Q: The target is the PTS mannose/fructose/sorbose transporter subunit IIB from Bacillota.

Target sequence: MIYLRLDERLLHGQVTTTWIGFLGIARIILADDEVAQNEIQCQLLKMSAPKEAKMLILTVEKAANILNDPRCEAMKILVICANPYNVLKLIESVPAIHDVNLANYGFQANPNGVNKKMLTSNLSVDPQELEVIQKIMAKDLNCYCQVLANQPKKTIVIH

Starting minibinder: SNFFDEVEELAEELFEILKKNGPDKKIIKKFMKENMKTLAISEKNLDRYASELAKRLKKNAGFDQAEIIFDSFFSIYGNKNN

Co-folded model of the target and the binder:
């Protein structure tokens, strides 16, 4: 079972730890091309990683290749992307993804974006990012916004 | 079977070997050759992957070497060996 999460903070402190316990996550994949090439940033993220689930830091393409391995089907994997472009790439590359949590974006990333809209209290997007979110939501999959595991899912509505 | 555990065990095993011998390319290449199927390494890429891991370990001597090996093995697997 693959749980795809959009969170611009990648590892979001106790929020991430709570999700690992709630879902019974076996492995975490951070899918980010820039982080995967930065040894200092990788080591810092690994030091802050929860003990309950081992973490991989991979480029988006390599993450997709691993997630398409049939041996992953028996595992619960939490995949985290920092931006909606990488979420869309994974959904298009990994047919087994049916659960997408658009949890947190647009408050640290793209802070000076023009004509931003709040899709939920946790999603702030400009017109280009909105087009990407619309493409994600147009897929036959379960999209929701849920920051904390003990809070209700918010339905993302675009008018 | 859980191939994540298999690859993780191989990374720990190589780390223990390199603790005594340093990040020697010849030692890494021999280890990768013995485990090509599990690591999804083709013969044509074996020398390059061994060289890349040796360089990465040397450049990052102050960082967790077992974690570098672990990430490298999963990065190799993710390449699909074109």
């Amino acid at each position: 079972m693959i749980y795809l999460r959009l969170d611009e903070r990648l590892l979001h402190g106790q929020v991430t730890t709570t999700w690992i316990g709630f879902l019974g996550i076996a492995r975490i994949i951070l899918a980010d091309d820039e982080v995967a090439q930065n040894e200092i940033q990788c080591q810092l993220l690994k030091m802050s990683a929860p003990k309950e689930a081992k973490m991989l830091i991979l480029t988006v393409e390599k993450a997709a290749n691993i997630l398409n391995d049939p041996r992953c089907e028996a595992m619960k994997i939490l995949v985290i992307c920092a931006n909606p472009y990488n979420v869309l790439k994974l959904i298009e590359s990994v047919p087994a993804i049916h659960d997408v949590n658009l949890a947190n974006y647009g408050f640290q990333a793209n802070p000076n974006g023009v004509n931003k809209k709040m899709l939920t209290s946790n999603l702030s997007v400009d017109p280009q990012e909105l087009e990407v979110i619309q493409k994600i939501m147009a897929k036959d999959l379960n999209c929701y916004c849920q920051v904390l595991a003990n809070q209700p899912k918010k339905t993302i509505v675009i008018h | 079977s859980n191939f994540f555990d298999e690859v993780e065990e191989l990374a720990e095993e190589l780390f223990e070997i390199l603790k005594k011998n340093g990040p020697d390319k010849k030692i890494i290449k021999k280890f990768m050759k013995e485990n090509m199927k599990t690591l999804a390494i083709s013969e044509k890429n074996l020398d390059r992957y061994a060289s890349e891991l040796a360089k990465r370990l040397k450049k990052n001597a102050g960082f967790d070497q077992a974690e570098i090996i672990f990430d490298s093995f999963f990065s190799i697997y993710g390449n699909k060996n074109n």

A: Every structure and outcome here is computed, and none comes from measurement.

Q: The first candidate carries the binder edit p.Asp64Tyr. Should I worry about binding?

A: Yes, binding is predicted to worsen. The binder's loop residue Asp64 only grazes target Gln43, so its contacts don't explain the loss, and the tyrosine version cannot be placed reliably on the target. The starting design remains the parent, the best so far and the base for the next edit.

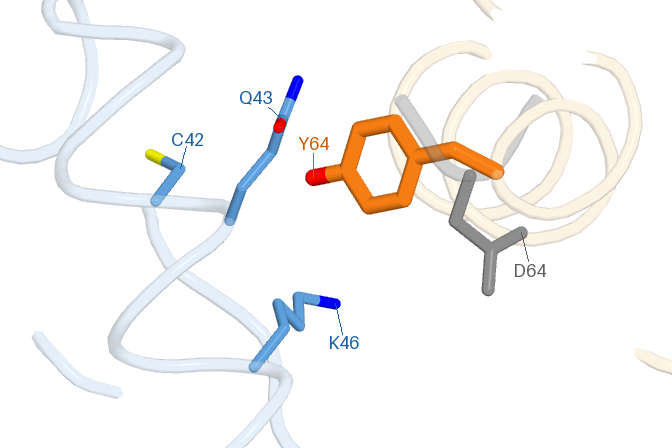
The p.Asp64Tyr site, with the old side chain in gray, the new one in orange, and target Cys42, Gln43 and Lys46 in blue. Dashes in these pictures mark polar contacts in a single prediction; some don't hold up in repeat predictions, and the text doesn't count them.

Q: Would you keep p.Phe74Met or drop it?

A: Keep it; predicted binding improves, and this becomes the parent. In the binder's fourth helix, methionine rests against target Leu56 and Ile66 just as phenylalanine does. Its flexible chain may fit that hydrophobic patch better than a rigid ring. Elsewhere, binder Glu6 gains a salt bridge to target Arg71, while binder Phe3 loses touch with target Cys72.

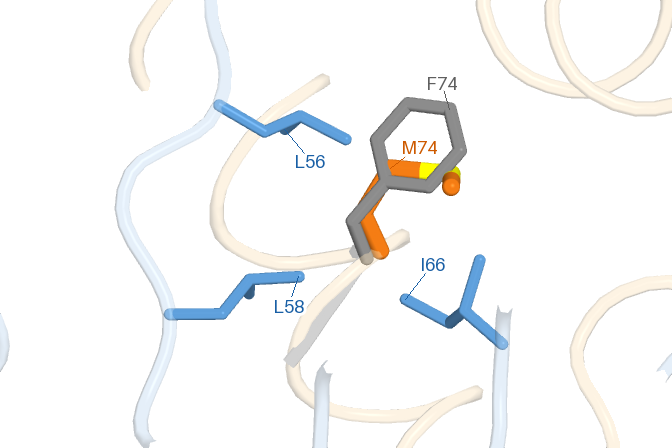
The p.Phe74Met edit beside target Leu56, Leu58 and Ile66.

Q: Does p.Asn60Phe improve complementarity with the target?

A: No, modelled binding is far worse, so the parent stays. Binder Asn60 lies in a loop, brushing target Glu39 and Gln43. A bulky nonpolar ring may suit those polar neighbours poorly, but there is no dependable pose to confirm that.

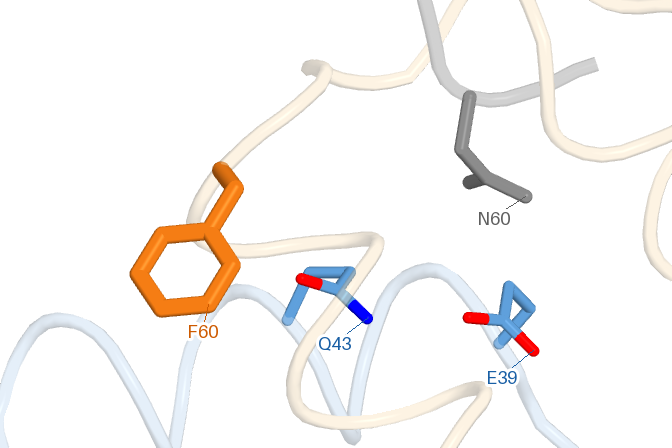
The p.Asn60Phe candidate laid onto the parent's pose, with target Glu39 and Gln43.

Q: Is p.Asp71Val any cause for concern?

A: Yes, binding is predicted to fall sharply, and the edit is left out. Asp71, in the binder's fourth helix, forms a salt bridge with target Lys46. Valine has no charge to offer, which probably accounts for the damage, although this candidate's placement is uncertain.

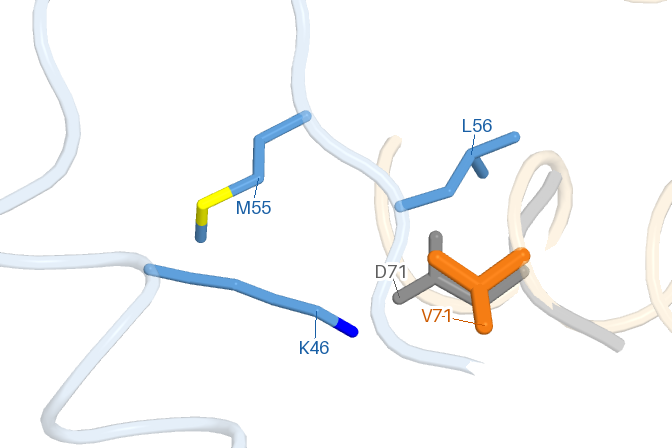
The p.Asp71Val edit near target Lys46, Met55 and Leu56.

Q: Should p.Ser75Tyr stay or go?

A: It goes; computed binding suffers. Ser75, on the same binder helix, hydrogen-bonds to target Lys62. Tyrosine instead leans against target Leu58 and Lys62, and binder Lys59 picks up a salt bridge to target Glu39. The added contacts apparently do not make up for replacing a small hydrogen-bonding group with a large ring.

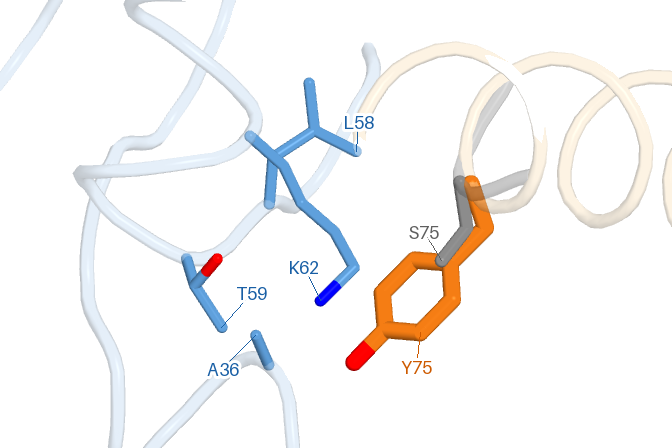
The p.Ser75Tyr edit among target Ala36, Leu58, Thr59 and Lys62.

Q: Does p.Glu67Lys make a better match to the target?

A: No, predicted binding is much weaker, and the parent stands. Glu67, in the binder's fourth helix, lies against target Lys46 and pairs with its charge. Lysine keeps the contact but loses the salt bridge, and binder Arg56 also ends up near target Lys46. Repulsion among these positive charges is the likely problem, despite a new hydrogen bond from binder Asn79 to target Lys62.

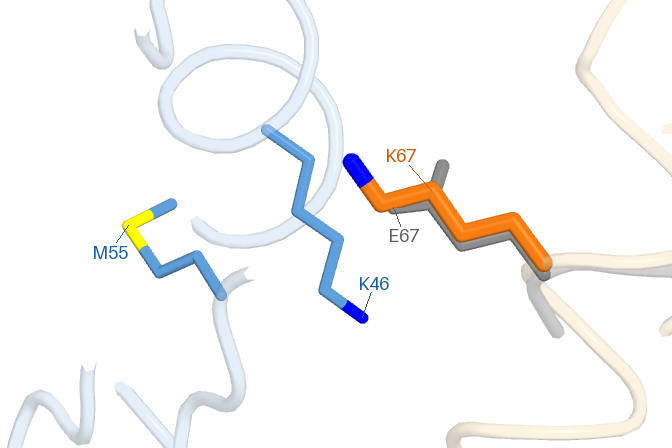
The p.Glu67Lys edit with target Lys46 and Met55.

Q: Need I worry about p.Phe63Ala?

A: No, it seems to leave predicted binding alone, and the parent is retained. The binder's loop residue Phe63 touches target Gln43 and Met47, whereas alanine makes no lasting contact. Binder Lys59 replaces Arg56 as the salt-bridge partner of target Glu39, and binder Tyr77 loses its hydrogen bond to target Arg71. On balance, the ring appears dispensable.

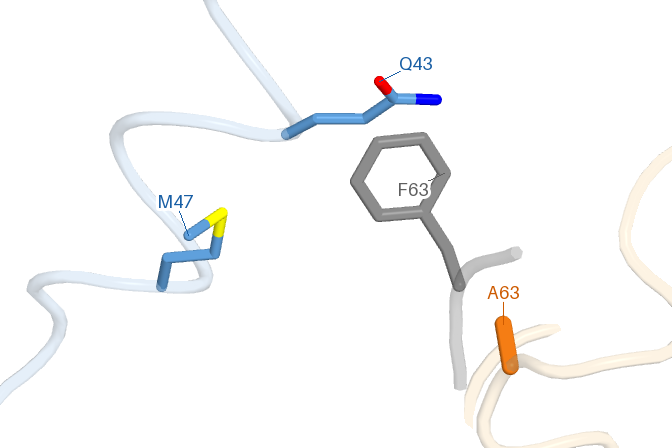
The p.Phe63Ala edit beside target Gln43 and Met47.

Q: Would you keep or drop p.Asn2Asp?

A: Either way; modelled binding hardly shifts, so the parent keeps asparagine. Both residues touch target Met75 from the binder's opening loop, and aspartate adds a salt bridge to target Arg27. That gain may be offset as binder Phe4 loses contact with target Cys72, and binder Tyr77 with target Asp69.

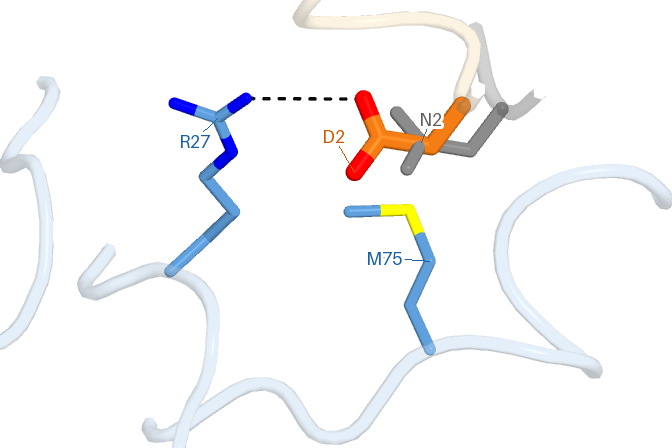
The p.Asn2Asp edit near target Arg27 and Met75.

Q: Do p.Arg56Lys and p.Asn79Asp together improve complementarity?

A: No, predicted binding is about the same, and neither is carried forward. In the binder's third helix, Arg56 forms a salt bridge with target Glu39, which the shorter lysine scarcely reaches. Binder Lys59 takes over that pairing. In the binder's tail, Asp79 sits against target Lys62 more fully than asparagine does. The edits could each be neutral or could cancel out.

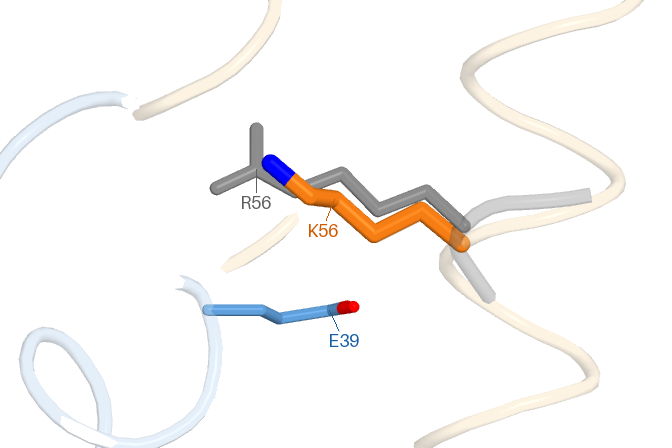
The p.Arg56Lys edit with target Glu39.

Q: Should I be concerned about p.Phe4Leu?

A: Yes, a large loss of binding is predicted, so the parent stays. From the binder's first helix, Phe4 nestles among target Arg27, Leu56, Ile66, Cys72, Met75 and Ile77. Leucine reaches only Arg27 and Met75 of these, suggesting that it is too small to fill this mostly hydrophobic pocket.

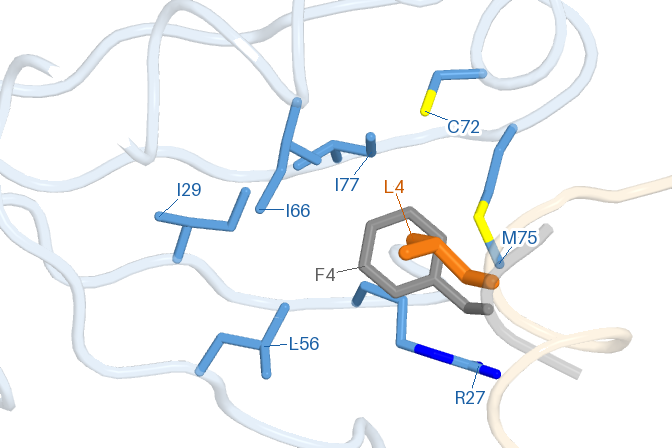
The p.Phe4Leu edit among target Arg27, Ile29, Leu56, Ile66, Cys72, Met75 and Ile77.

Q: And p.Phe3Leu: keep it or drop it?

A: Keep it; predicted binding improves greatly, making this the new parent. Phe3, also in the binder's first helix, contacts target Arg71, while leucine touches both Asp69 and Arg71. Farther away, binder Asn60 gains a hydrogen bond to target Gln43, and binder Lys59 replaces Arg56 in pairing with target Glu39. The smaller side chain may let the whole binder settle more snugly, so the same substitution can have opposite effects at adjacent positions.

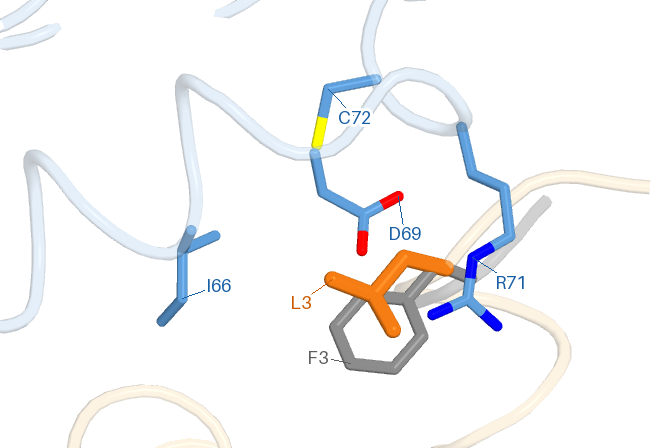
The p.Phe3Leu edit beside target Ile66, Asp69, Arg71 and Cys72.

Q: Does p.Asn60Tyr improve the fit at the interface?

A: No, computed binding worsens, and the edit is set aside. In this parent, the binder's loop residue Asn60 hydrogen-bonds to target Glu39 and Gln43. Tyrosine bonds to and rests on Glu39 but loses Gln43, and the salt bridge to Glu39 passes from binder Lys59 back to Arg56. As with phenylalanine, a ring seems less suitable here than a compact amide.

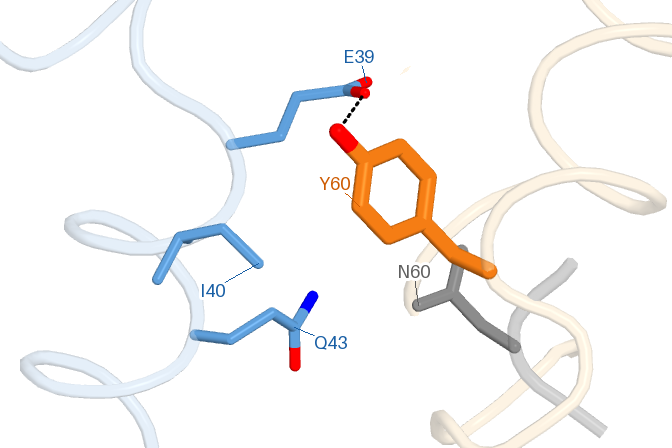
The p.Asn60Tyr edit near target Glu39, Ile40 and Gln43.

Q: Should combining p.Glu8Asp and p.Ser75Gln worry me?

A: Yes, binding is expected to weaken, so neither is kept. Glu8, in the binder's first helix, bridges to target Arg27 and Lys54, but the shorter aspartate holds only Lys54. Binder Gln75 preserves the hydrogen bond to target Lys62 and adds another to the backbone of target Ile57. Meanwhile, binder Glu67 loses its hold on target Lys46, and the like-charged binder Arg56 comes close to that lysine. Poorer charge pairing is a plausible cause, but neither edit can be blamed individually.

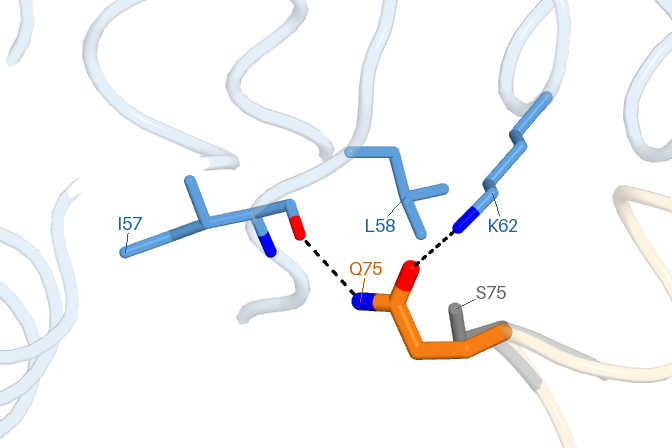
The p.Ser75Gln edit with target Ile57, Leu58 and Lys62.

Q: Would you take p.Glu67Trp or leave it?

A: Either way; predicted binding is roughly level, and the parent is unchanged. Tryptophan gives up glutamate's salt bridge, but it lies against target Lys46 and Ile57 and hydrogen-bonds to the backbone of target Met55. Binder Asp71 also loses its bridge to target Lys46, while binder Asp64 forms one. The new interactions seem to compensate for the old.

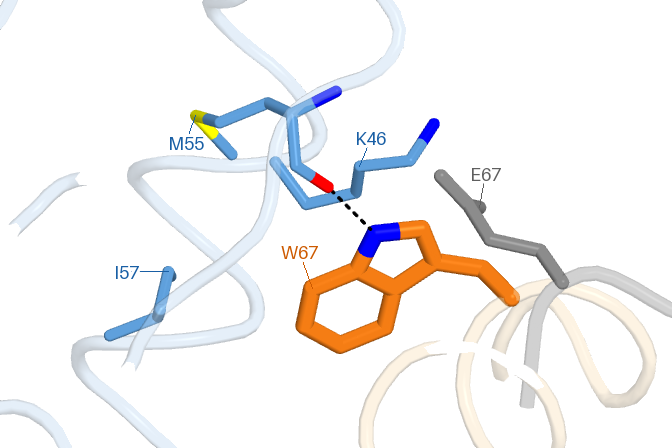
The p.Glu67Trp edit beside target Lys46, Met55 and Ile57.

Q: Does p.Asp71Val improve complementarity now that the parent carries Leu3?

A: No, modelled binding is again far worse, and aspartate stays. Valine merely skims target Lys46 and Leu56, with no salt bridge. Binder Glu67 also stops packing against target Lys46, and binder Asn60 and Lys80 lose their links to target Glu39 and Asp69, respectively. Valine appears to remove a useful charge and supply little in return.

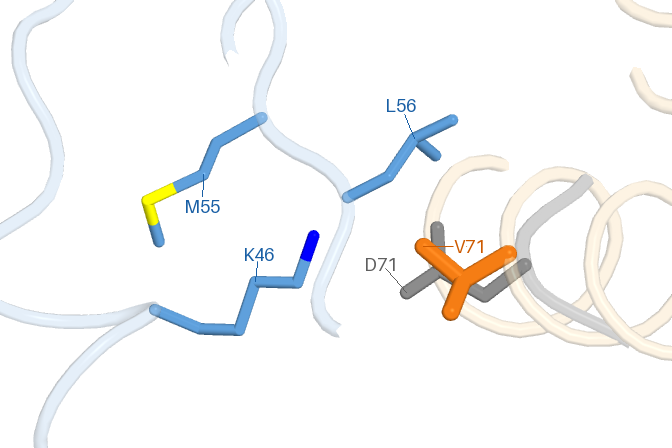
The p.Asp71Val edit with target Lys46, Met55 and Leu56.

Q: Is there reason to worry about p.Phe70Asp?

A: Yes, predicted binding declines, so the parent stands. Phe70, in the binder's fourth helix, rests on target Leu56, and aspartate trades that for a salt bridge to target Lys54. The ion pair probably cannot repay the lost packing and the cost of putting a charge beside a hydrophobic patch.

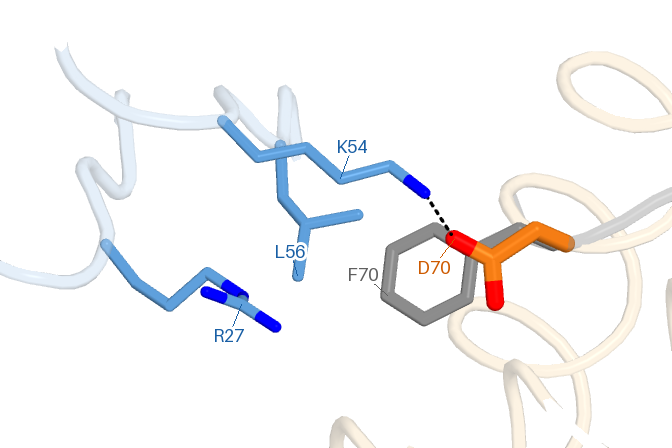
The p.Phe70Asp edit near target Arg27, Lys54 and Leu56.

Q: Is p.Glu67Leu one to keep or to drop?

A: Drop it; predicted binding suffers badly, and no trustworthy pose emerges. Leucine cannot reproduce binder Glu67's salt bridge to target Lys46. Unlike tryptophan, it also has no side-chain hydrogen-bond donor and less surface for packing, which may explain why the two fare so differently.

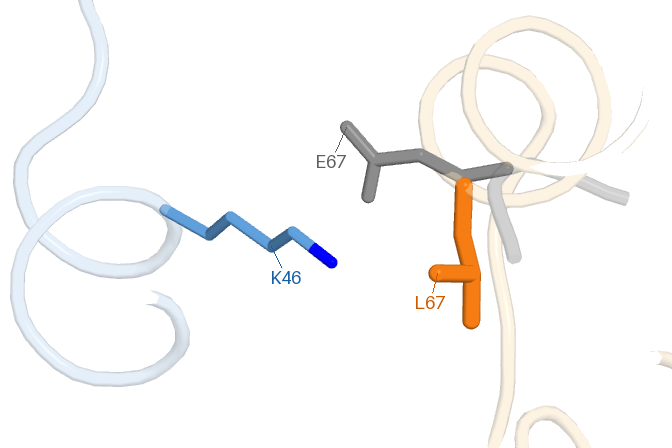
The p.Glu67Leu edit beside target Lys46.

Q: Do p.Thr38Asp and p.Lys55Arg together make a better match to the target?

A: Yes, predicted binding improves, and both enter the parent. Neither Thr38, in a binder loop, nor Lys55, in its third helix, has a persistent target contact. After the edits, Asp38 forms a salt bridge with target Arg71, and Arg55 with target Glu39. Binder Leu3 adds contact with target Ile66 and a backbone-to-backbone hydrogen bond with target Arg71.

Against that, binder Phe4 and Phe70 lose contact with target Leu56, while target Glu39 loses its hydrogen bond to binder Asn60 and has the like-charged binder Glu52 nearby. The gains presumably outweigh these costs, though the credit cannot be divided between the edits.

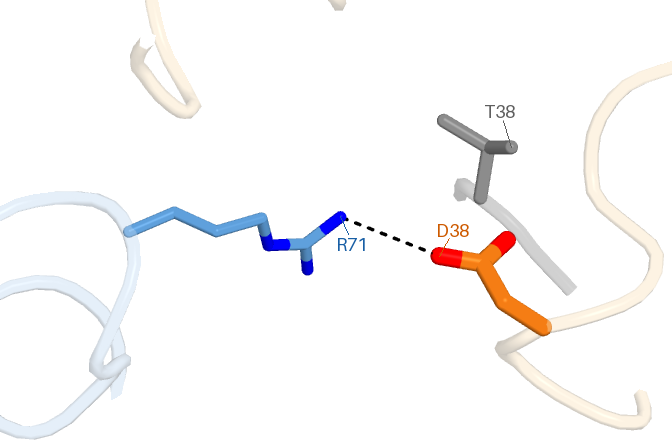
The p.Thr38Asp edit near target Arg71, with the previous binder laid onto the new pose.

Q: Which design is best overall?

A: The one combining p.Phe3Leu, p.Thr38Asp, p.Lys55Arg and p.Phe74Met. It is predicted to bind far better than the start, and its interface is modelled with confidence.

Its sequence is: SNLFDEVEELAEELFEILKKNGPDKKIIKKFMKENMKDLAISEKNLDRYASELARRLKKNAGFDQAEIIFDSFMSIYGNKNN

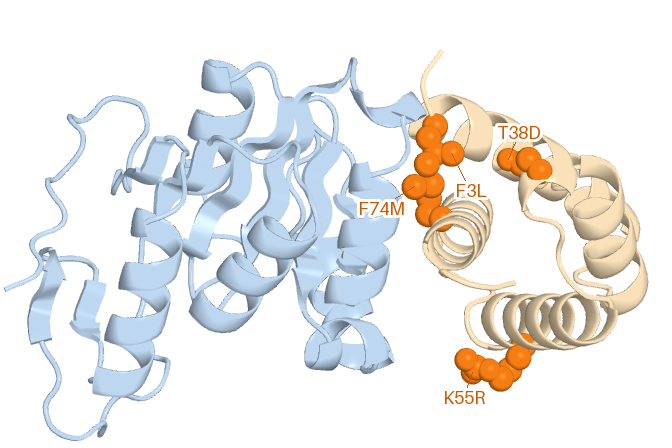
The whole final complex, with the target in pale blue, the binder in pale orange, and side chains that differ from the start as orange spheres.

Q: What does this target want from a binder?

A: The predictions favor a hydrophobic centre with carefully sized side chains. On the binder, that means a phenylalanine at position 4 for the pocket around target Ile66, Cys72, Met75 and Ile77, but leucine at 3 and methionine at 74 in preference to that ring. Binder position 70 does better with phenylalanine than aspartate, while the ring at 63 appears optional.

Around that centre, they favor complementary charges. Binder Glu67 and Asp71 pair with target Lys46, binder Asp5 and Glu8 with the target's Arg27 and Lys54 patch, and binder Glu6 and Asp38 with target Arg71. Binder Arg55 and Lys59 meet target Glu39, though Asp38 and Arg55 are supported only as a pair. Small polar residues suit binder positions 60 and 75, which hydrogen-bond to target Gln43 and Lys62.

The predictions argue against shrinking binder Phe4 to leucine, putting aromatic rings at 60, or putting tyrosine at 64 or 75. They also strongly disfavor valine at 71 and lysine or leucine at 67. Of the replacements for those acids facing target Lys46, only tryptophan at 67 breaks even, apparently because it brings contacts of its own.